User: How can a small binder cover a site where exposed tyrosines, which invite hydrophobic packing, lie among charged side chains that need water or polar partners? The target is the Fe2+/Zn2+ uptake regulation protein from Pseudomonadota.

Target: MSLTVHQQRVWSLLQQAEGPMSAYALLEHLRTDGFNAPTQVYRALEKLARQGLVHRLESLNAYVACREDGCDAGDFKAYAICDHCGRVEESARADLGRDLRQWMDGQDFKLQRPVIELHGICRGCDPDRQGQD

Starting 67-residue minibinder: SEKRRRLERMFAELMEHKREANRRVNRLMAALGGSGEEEKDRLFERIMEISKDYFRAKEEYMRAAAQ

The two are predicted to dock like this:
Amino acid sequence: MSLTVHQQRVWSLLQQAEGPMSAYALLEHLRTDGFNAPTQVYRALEKLARQGLVHRLESLNAYVACREDGCDAGDFKAYAICDHCGRVEESARADLGRDLRQWMDGQDFKLQRPVIELHGICRGCDPDRQGQD
Amino acid sequence: SEKRRRLERMFAELMEHKREANRRVNRLMAALGGSGEEEKDRLFERIMEISKDYFRAKEEYMRAAAQ
């Protein structure tokens, strides 16, 4: 894995973040690291995404660091997004991926890239479940 | 109260802004695949401006809600 200093800084910031970060937020945090223009952030994100290290959440236009097994682990990944606190949980299920592919094959459509983003409320933010474990 | 109604209107406007910003950004992101390097830089600038506008609106809402 060969990353430039700027690419490493972007990835480290996303790994430390409590939730997704927009490219705007990344630029603002990284000004003291020599980031001055949007293209610097976006091209770093492009490289990191190609390497399977970050993922763009289309519904939020924001980025998360991938889990240790990477975003391109071959399984369909779903991202569960808490609309209250912004936490994101990455989840993968082989049976879901298989079912979606089979369903689309029946429609004569070759599924190549699923985008699965689920919006809801996490256990910690759900008033009906606060105080339960 | 008038403050609660104002905050509710601001939130509704913010959610509409978010939805529109996401639509615009997704269209521009899709255009990157066929673009040369100079055009990609222009697209990145447009995407950033859309993202900044939304982020500023969100900050204003959060500030008002914290009063």

Reply: The design uses two helices. Helix 2 sets F44 and M48 against target Y42, with E37 and D41 pairing with target R43, while helix 1 reaches target R56, S59 and N61. All structures and binding outcomes here are computed, and none has been measured.

User: As a first step, what is the effect of the binder swaps E37Q/F44M?

Reply: Strongly negative, by prediction. In the starting design, E37 forms a salt bridge with target R43, and F44 rests against target T39, Y42 and R43. The variant gives up both charge and ring, and cannot be placed reliably on the target.

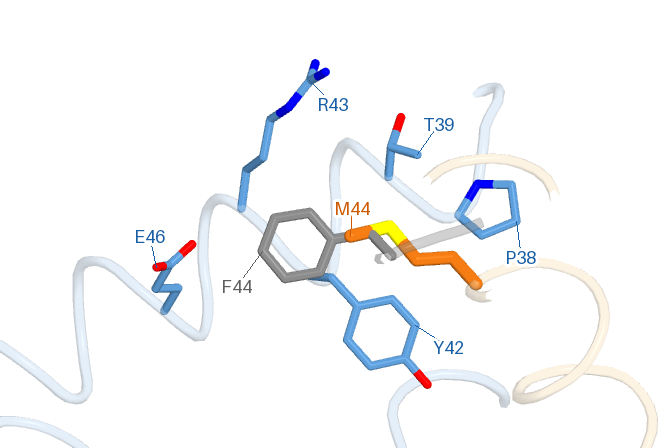
F44M beside target T39, Y42 and R43, with the old side chain gray, the new one orange and target residues blue. The close-ups each come from a single predicted structure, whose polar contacts are dashed; a bond that most other predictions lack is treated as absent in the text.

User: Does E37I/F44V hold on as well as the starting design?

Reply: No, it is predicted to hold far less well. Isoleucine cannot pair with target R43, and valine has much less reach than phenylalanine, but without a trustworthy pose these explanations are inferences.

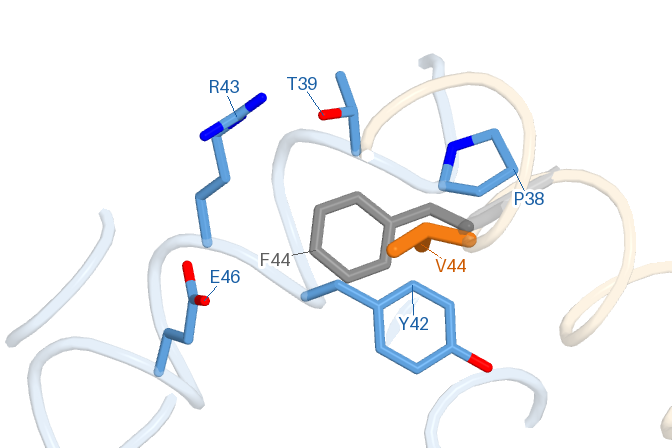
F44V, overlaid on the earlier pose, near target T39, Y42 and R43.

User: Is E37F/F44W predicted to be an improvement?

Reply: No, a large setback, again with no dependable pose. Tryptophan may be too bulky, but all three variants also remove the binder's acid at 37, so the causes cannot be separated.

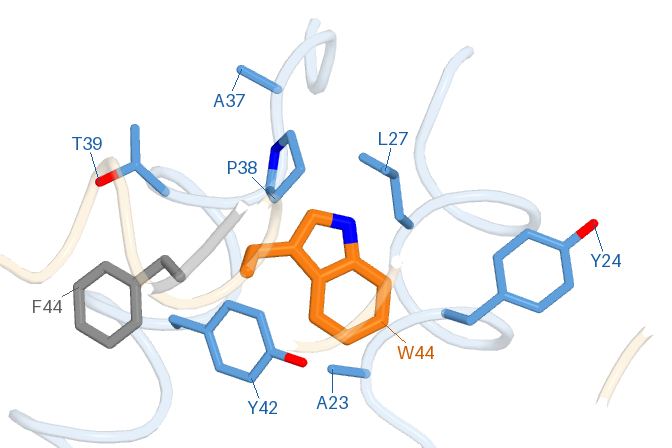
F44W, overlaid on the earlier pose, near target Y24, P38 and Y42.

User: Does H17F/F44Y retain less affinity?

Reply: No, predicted affinity is about the same, so the starting design remains the current lead. Position 17 on helix 1 finds no steady partner either way. Binder Y44 still covers target T39, Y42 and R43, suggesting that either six-membered ring fits.

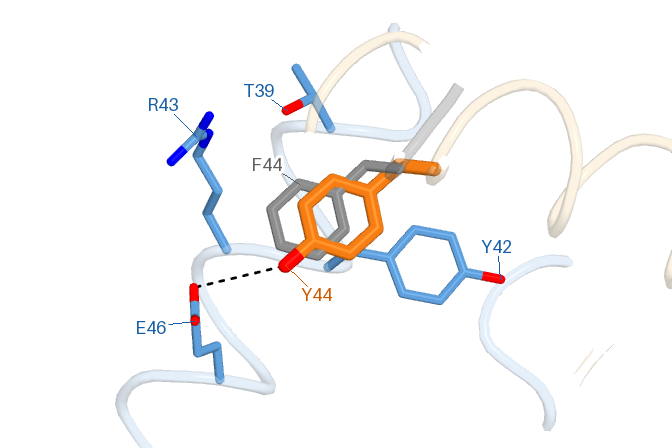
F44Y beside target T39, Y42, R43 and E46.

User: Would K18R be expected to raise or lower binding?

Reply: Raise it, most likely, and it becomes the current lead. On helix 1, lysine only grazes target L60. Arginine packs there, forms a salt bridge with target D83 and hydrogen-bonds to target H119, plausibly because its longer, forked side chain reaches both. Binder F11 also settles against target D83 and H84.

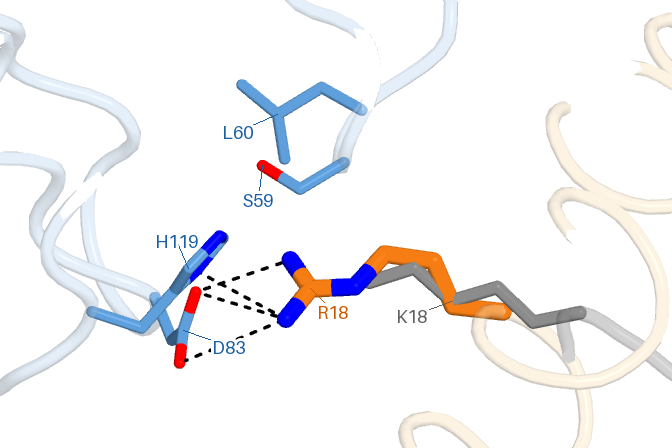
K18R among target S59, L60, D83 and H119.

User: What does R18M/F44L do to binding?

Reply: The predicted effect is strongly negative. Methionine loses all three of the arginine's partners, and leucine keeps target T39 and Y42 but misses R43. Binder F11 also leaves target H84, and binder D41 loses its hydrogen bond to target T39.

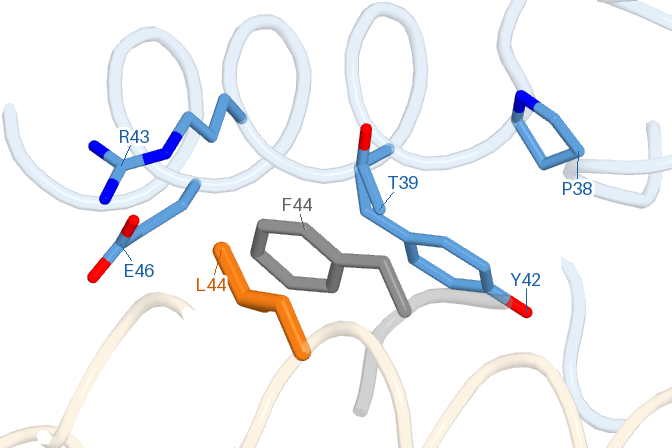
F44L beside target T39, Y42 and R43.

User: Does F11H hold on as well as the current lead?

Reply: Yes, about as well in the prediction, and it is not kept. Histidine on helix 1 preserves the contact with target H84 and trades packing against target D83 for a hydrogen bond to its backbone, apparently an even exchange.

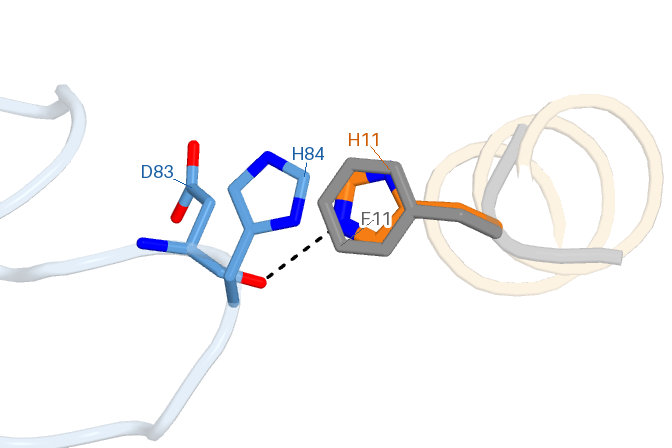
F11H beside target D83 and H84.

User: Is K40S/F55L a predicted improvement?

Reply: No, a long step backward. On helix 2, serine loses the lysine's salt bridge to target E46. Leucine still meets target Y24, though perhaps less snugly than an aromatic ring does. Either swap could be responsible.

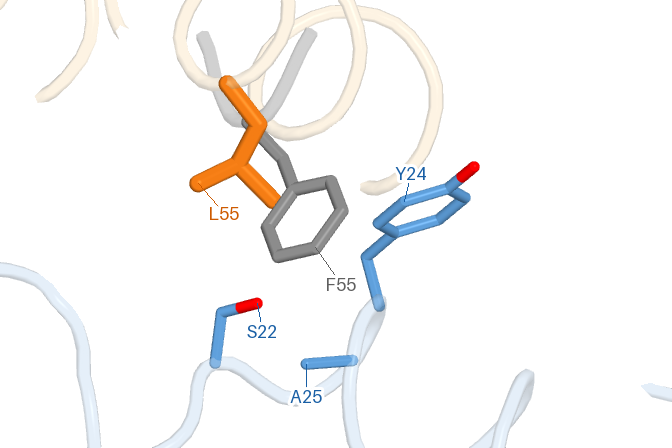
F55L near target S22, Y24 and A25.

User: Does F11H/I47M retain less affinity than the current lead?

Reply: No, it is predicted to hold more, and both swaps carry forward. Binder H11 again bonds to the backbone of target D83. Methionine on helix 2 touches target Y42 as isoleucine does, while binder S51 moves its hydrogen bond from target N61 to the backbone of target Y24. Since F11H alone is neutral, I47M seems to matter, alone or with H11, perhaps because its flexible chain lets the helix settle differently.

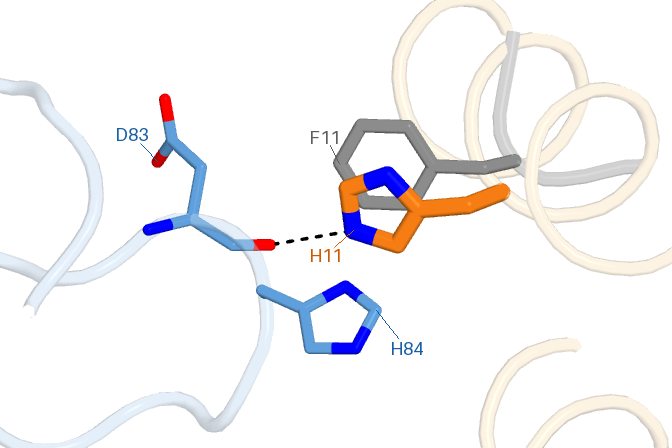
F11H with target D83 and H84.

User: Would F44Q/M48Y raise or lower binding?

Reply: Lower it, the prediction says. Glutamine hydrogen-bonds to target T39 but no longer covers R43. Binder M48 nestles among target A23, Y24, L27, P38 and Y42, and tyrosine keeps most of that while adding hydrogen bonds to target E28 and R31. The new bonds may not repay the lost packing and the cost of shedding water.

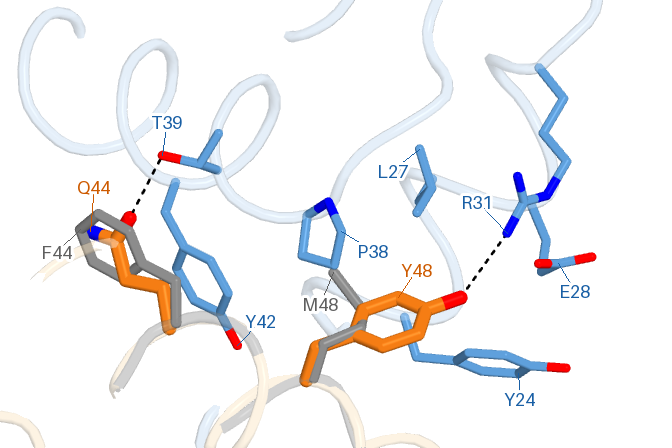
M48Y and F44Q among target Y24, E28, R31, T39 and Y42.

User: What is the effect of N22L/M48V?

Reply: Strongly negative, as modelled, and the pose shifts. Leucine on helix 1 gives up a hydrogen bond to the backbone of target S59 and lands on target S22 and Y24. Valine loses target A23, Y24 and L27, possibly being too short. The salt bridge from binder R18 to target D83 also breaks.

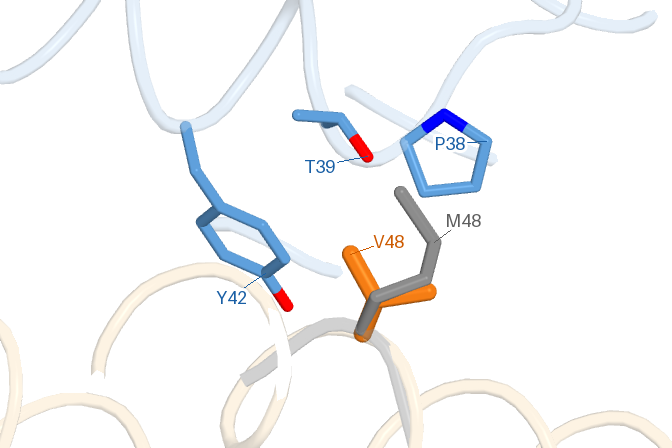
M48V near target P38, T39 and Y42, with the old binder overlaid on the new pose.

User: Does E37S/E45R hold on as well as the current lead?

Reply: No, it is predicted to hold less well. Serine replaces the salt bridge to target R43 with hydrogen bonds, and position 45 on helix 2 still touches target P38. Together the swaps make the binder more positive, which may suit this arginine-bearing patch poorly.

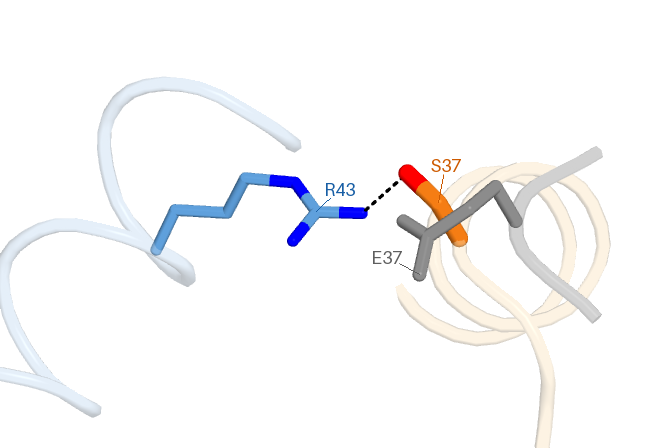
E37S beside target R43.

User: Is E37D/K40R predicted to be an improvement?

Reply: No, roughly equal, so neither swap is kept. The shorter aspartate hardly reaches target R43, while arginine, like lysine, pairs with target E46 and sits near R43. Negative charge at binder position 37 may matter more than an exact salt bridge.

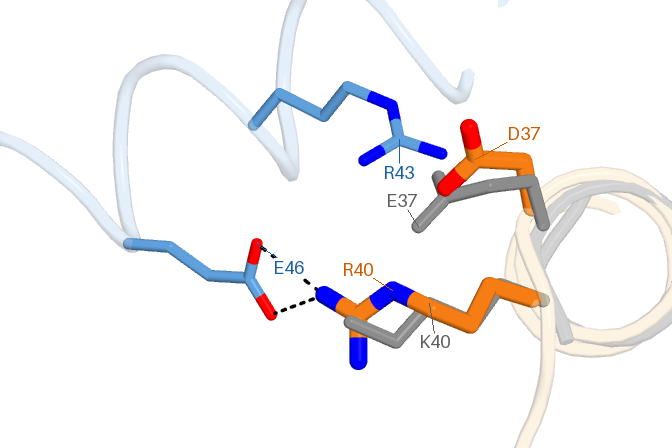
K40R and E37D beside target R43 and E46.

User: Does M47F/Y61F retain less affinity?

Reply: Yes, far less by prediction, with no reliable placement. In the current lead, M47 lies against target Y42, while binder Y61, late in helix 2, only brushes target H84. A rigid ring at 47 might crowd the interface, but this step alone cannot show that.

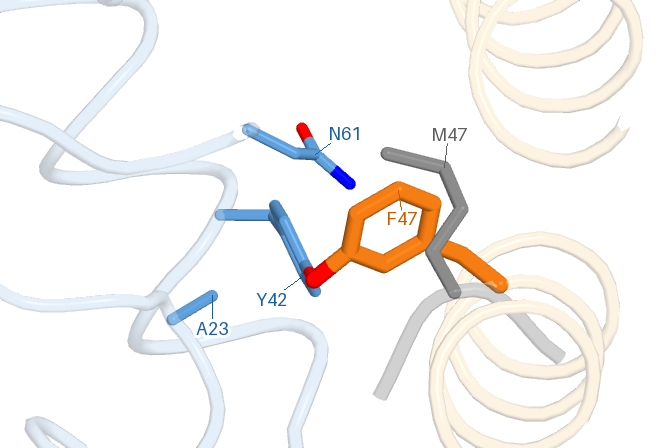
M47F near target A23, Y42 and N61.

User: Would F44L alone be expected to raise or lower binding?

Reply: Lower it, most likely. Leucine keeps target T39 and Y42 but loses R43, and binder D41 no longer hydrogen-bonds to target T39. Hydrophobicity alone seems insufficient here, where a broad, flat ring can span all three residues.

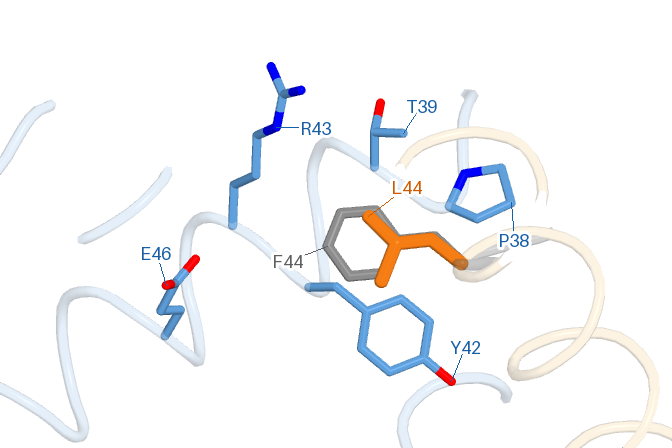
F44L among target P38, T39, Y42 and R43.

User: What is the effect of E8R/Y61F?

Reply: Neutral, as computed, and the current lead stands. Position 8 on helix 1 has no steady partner before or after, and target H84 loses contact with binder positions 61 and 11 at little apparent cost. That points to M47F as the likelier problem in M47F/Y61F.

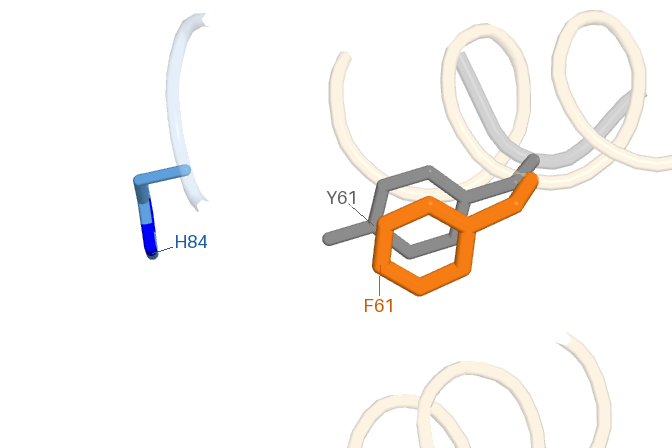
Y61F near target H84.

User: Does M48Q/K52M still hold on as well?

Reply: No, it is predicted to hold far less well, in a different pose. Glutamine leaves target A23, Y24, L27 and Y42 and bonds to the backbone of target T39. Position 52 on helix 2 moves from target Y24 to P38. A polar amide probably suits the hydrophobic pocket poorly, though both swaps may contribute.

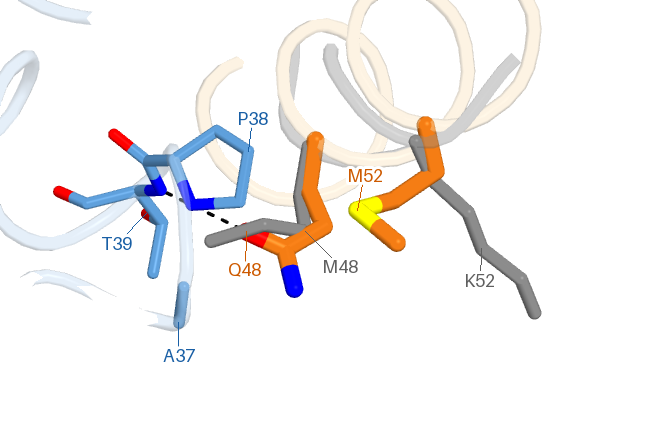
M48Q and K52M near target A37, P38 and T39, with the old binder overlaid on the new pose.

User: Is S1E a predicted improvement?

Reply: No, roughly equal, and it is not adopted. At the binder's N-terminus, neither residue makes a lasting contact with the target.

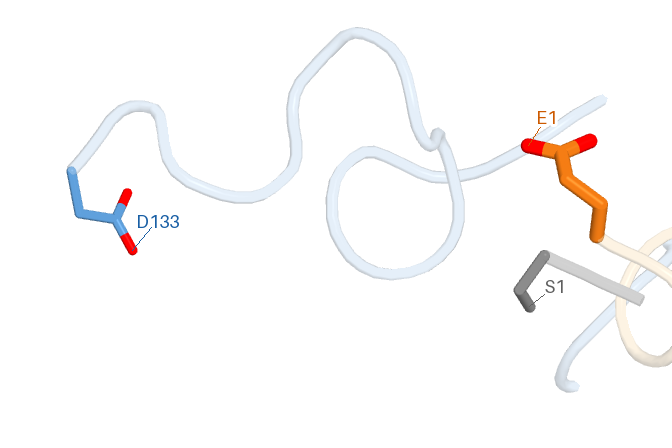
S1E with target D133.

User: Does N22A/M29R retain less affinity than the current lead?

Reply: No, it is predicted to hold more, and both helix 1 swaps are kept. Alanine gives up the hydrogen bond to the backbone of target S59 and only skims target E58 and S59. Arginine lies against target R56 as methionine does, but brings two positive charges together. These contacts do not explain the gain.

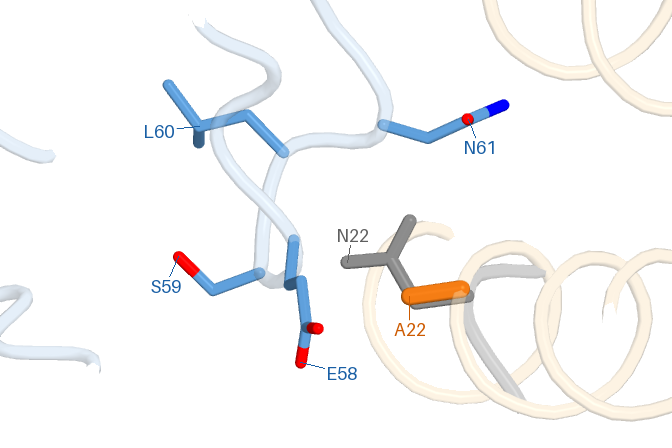
N22A near target E58, S59, L60 and N61.

User: Which design is best overall?

Reply: The one carrying F11H/K18R/N22A/M29R/I47M, which has a confidently modelled interface and is predicted to bind far better than the start.

Final design: SEKRRRLERMHAELMEHRREAARRVNRLRAALGGSGEEEKDRLFERMMEISKDYFRAKEEYMRAAAQ

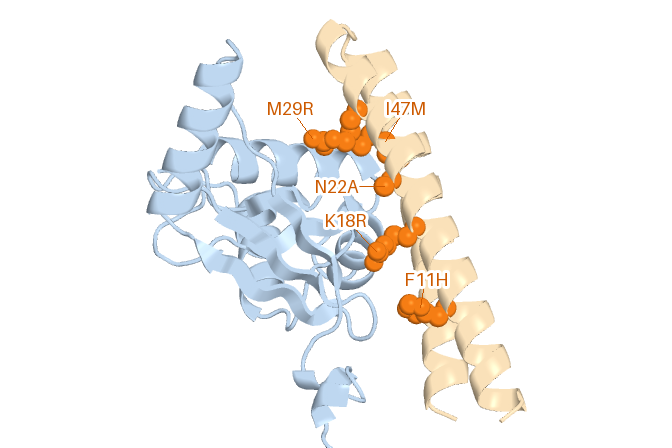
The final complex, with the target pale blue, the binder pale orange and side chains that differ from the start as orange spheres.

User: What does this target want from a binder?

Reply: The predictions favor a hydrophobic center on helix 2: phenylalanine or tyrosine at 44 across target T39, Y42 and R43, methionine at 47 against target Y42, and methionine at 48 in the pocket beside target Y24, with binder K52 and F55 also covering that tyrosine.

Around it, they favor acids at binder positions 37 and 41 facing target R43, lysine or arginine at 40 near target E46, and arginine at 18 reaching target D83 and H119. Binder position 11 accepts phenylalanine or histidine, while A22 and R29 are supported only as a pair.

They disfavor leucine at binder position 44. On evidence from paired swaps, they also argue against other nonaromatic residues or tryptophan there, phenylalanine at 47, short or polar side chains at 48, and removing the charge at 18, 37 or 40.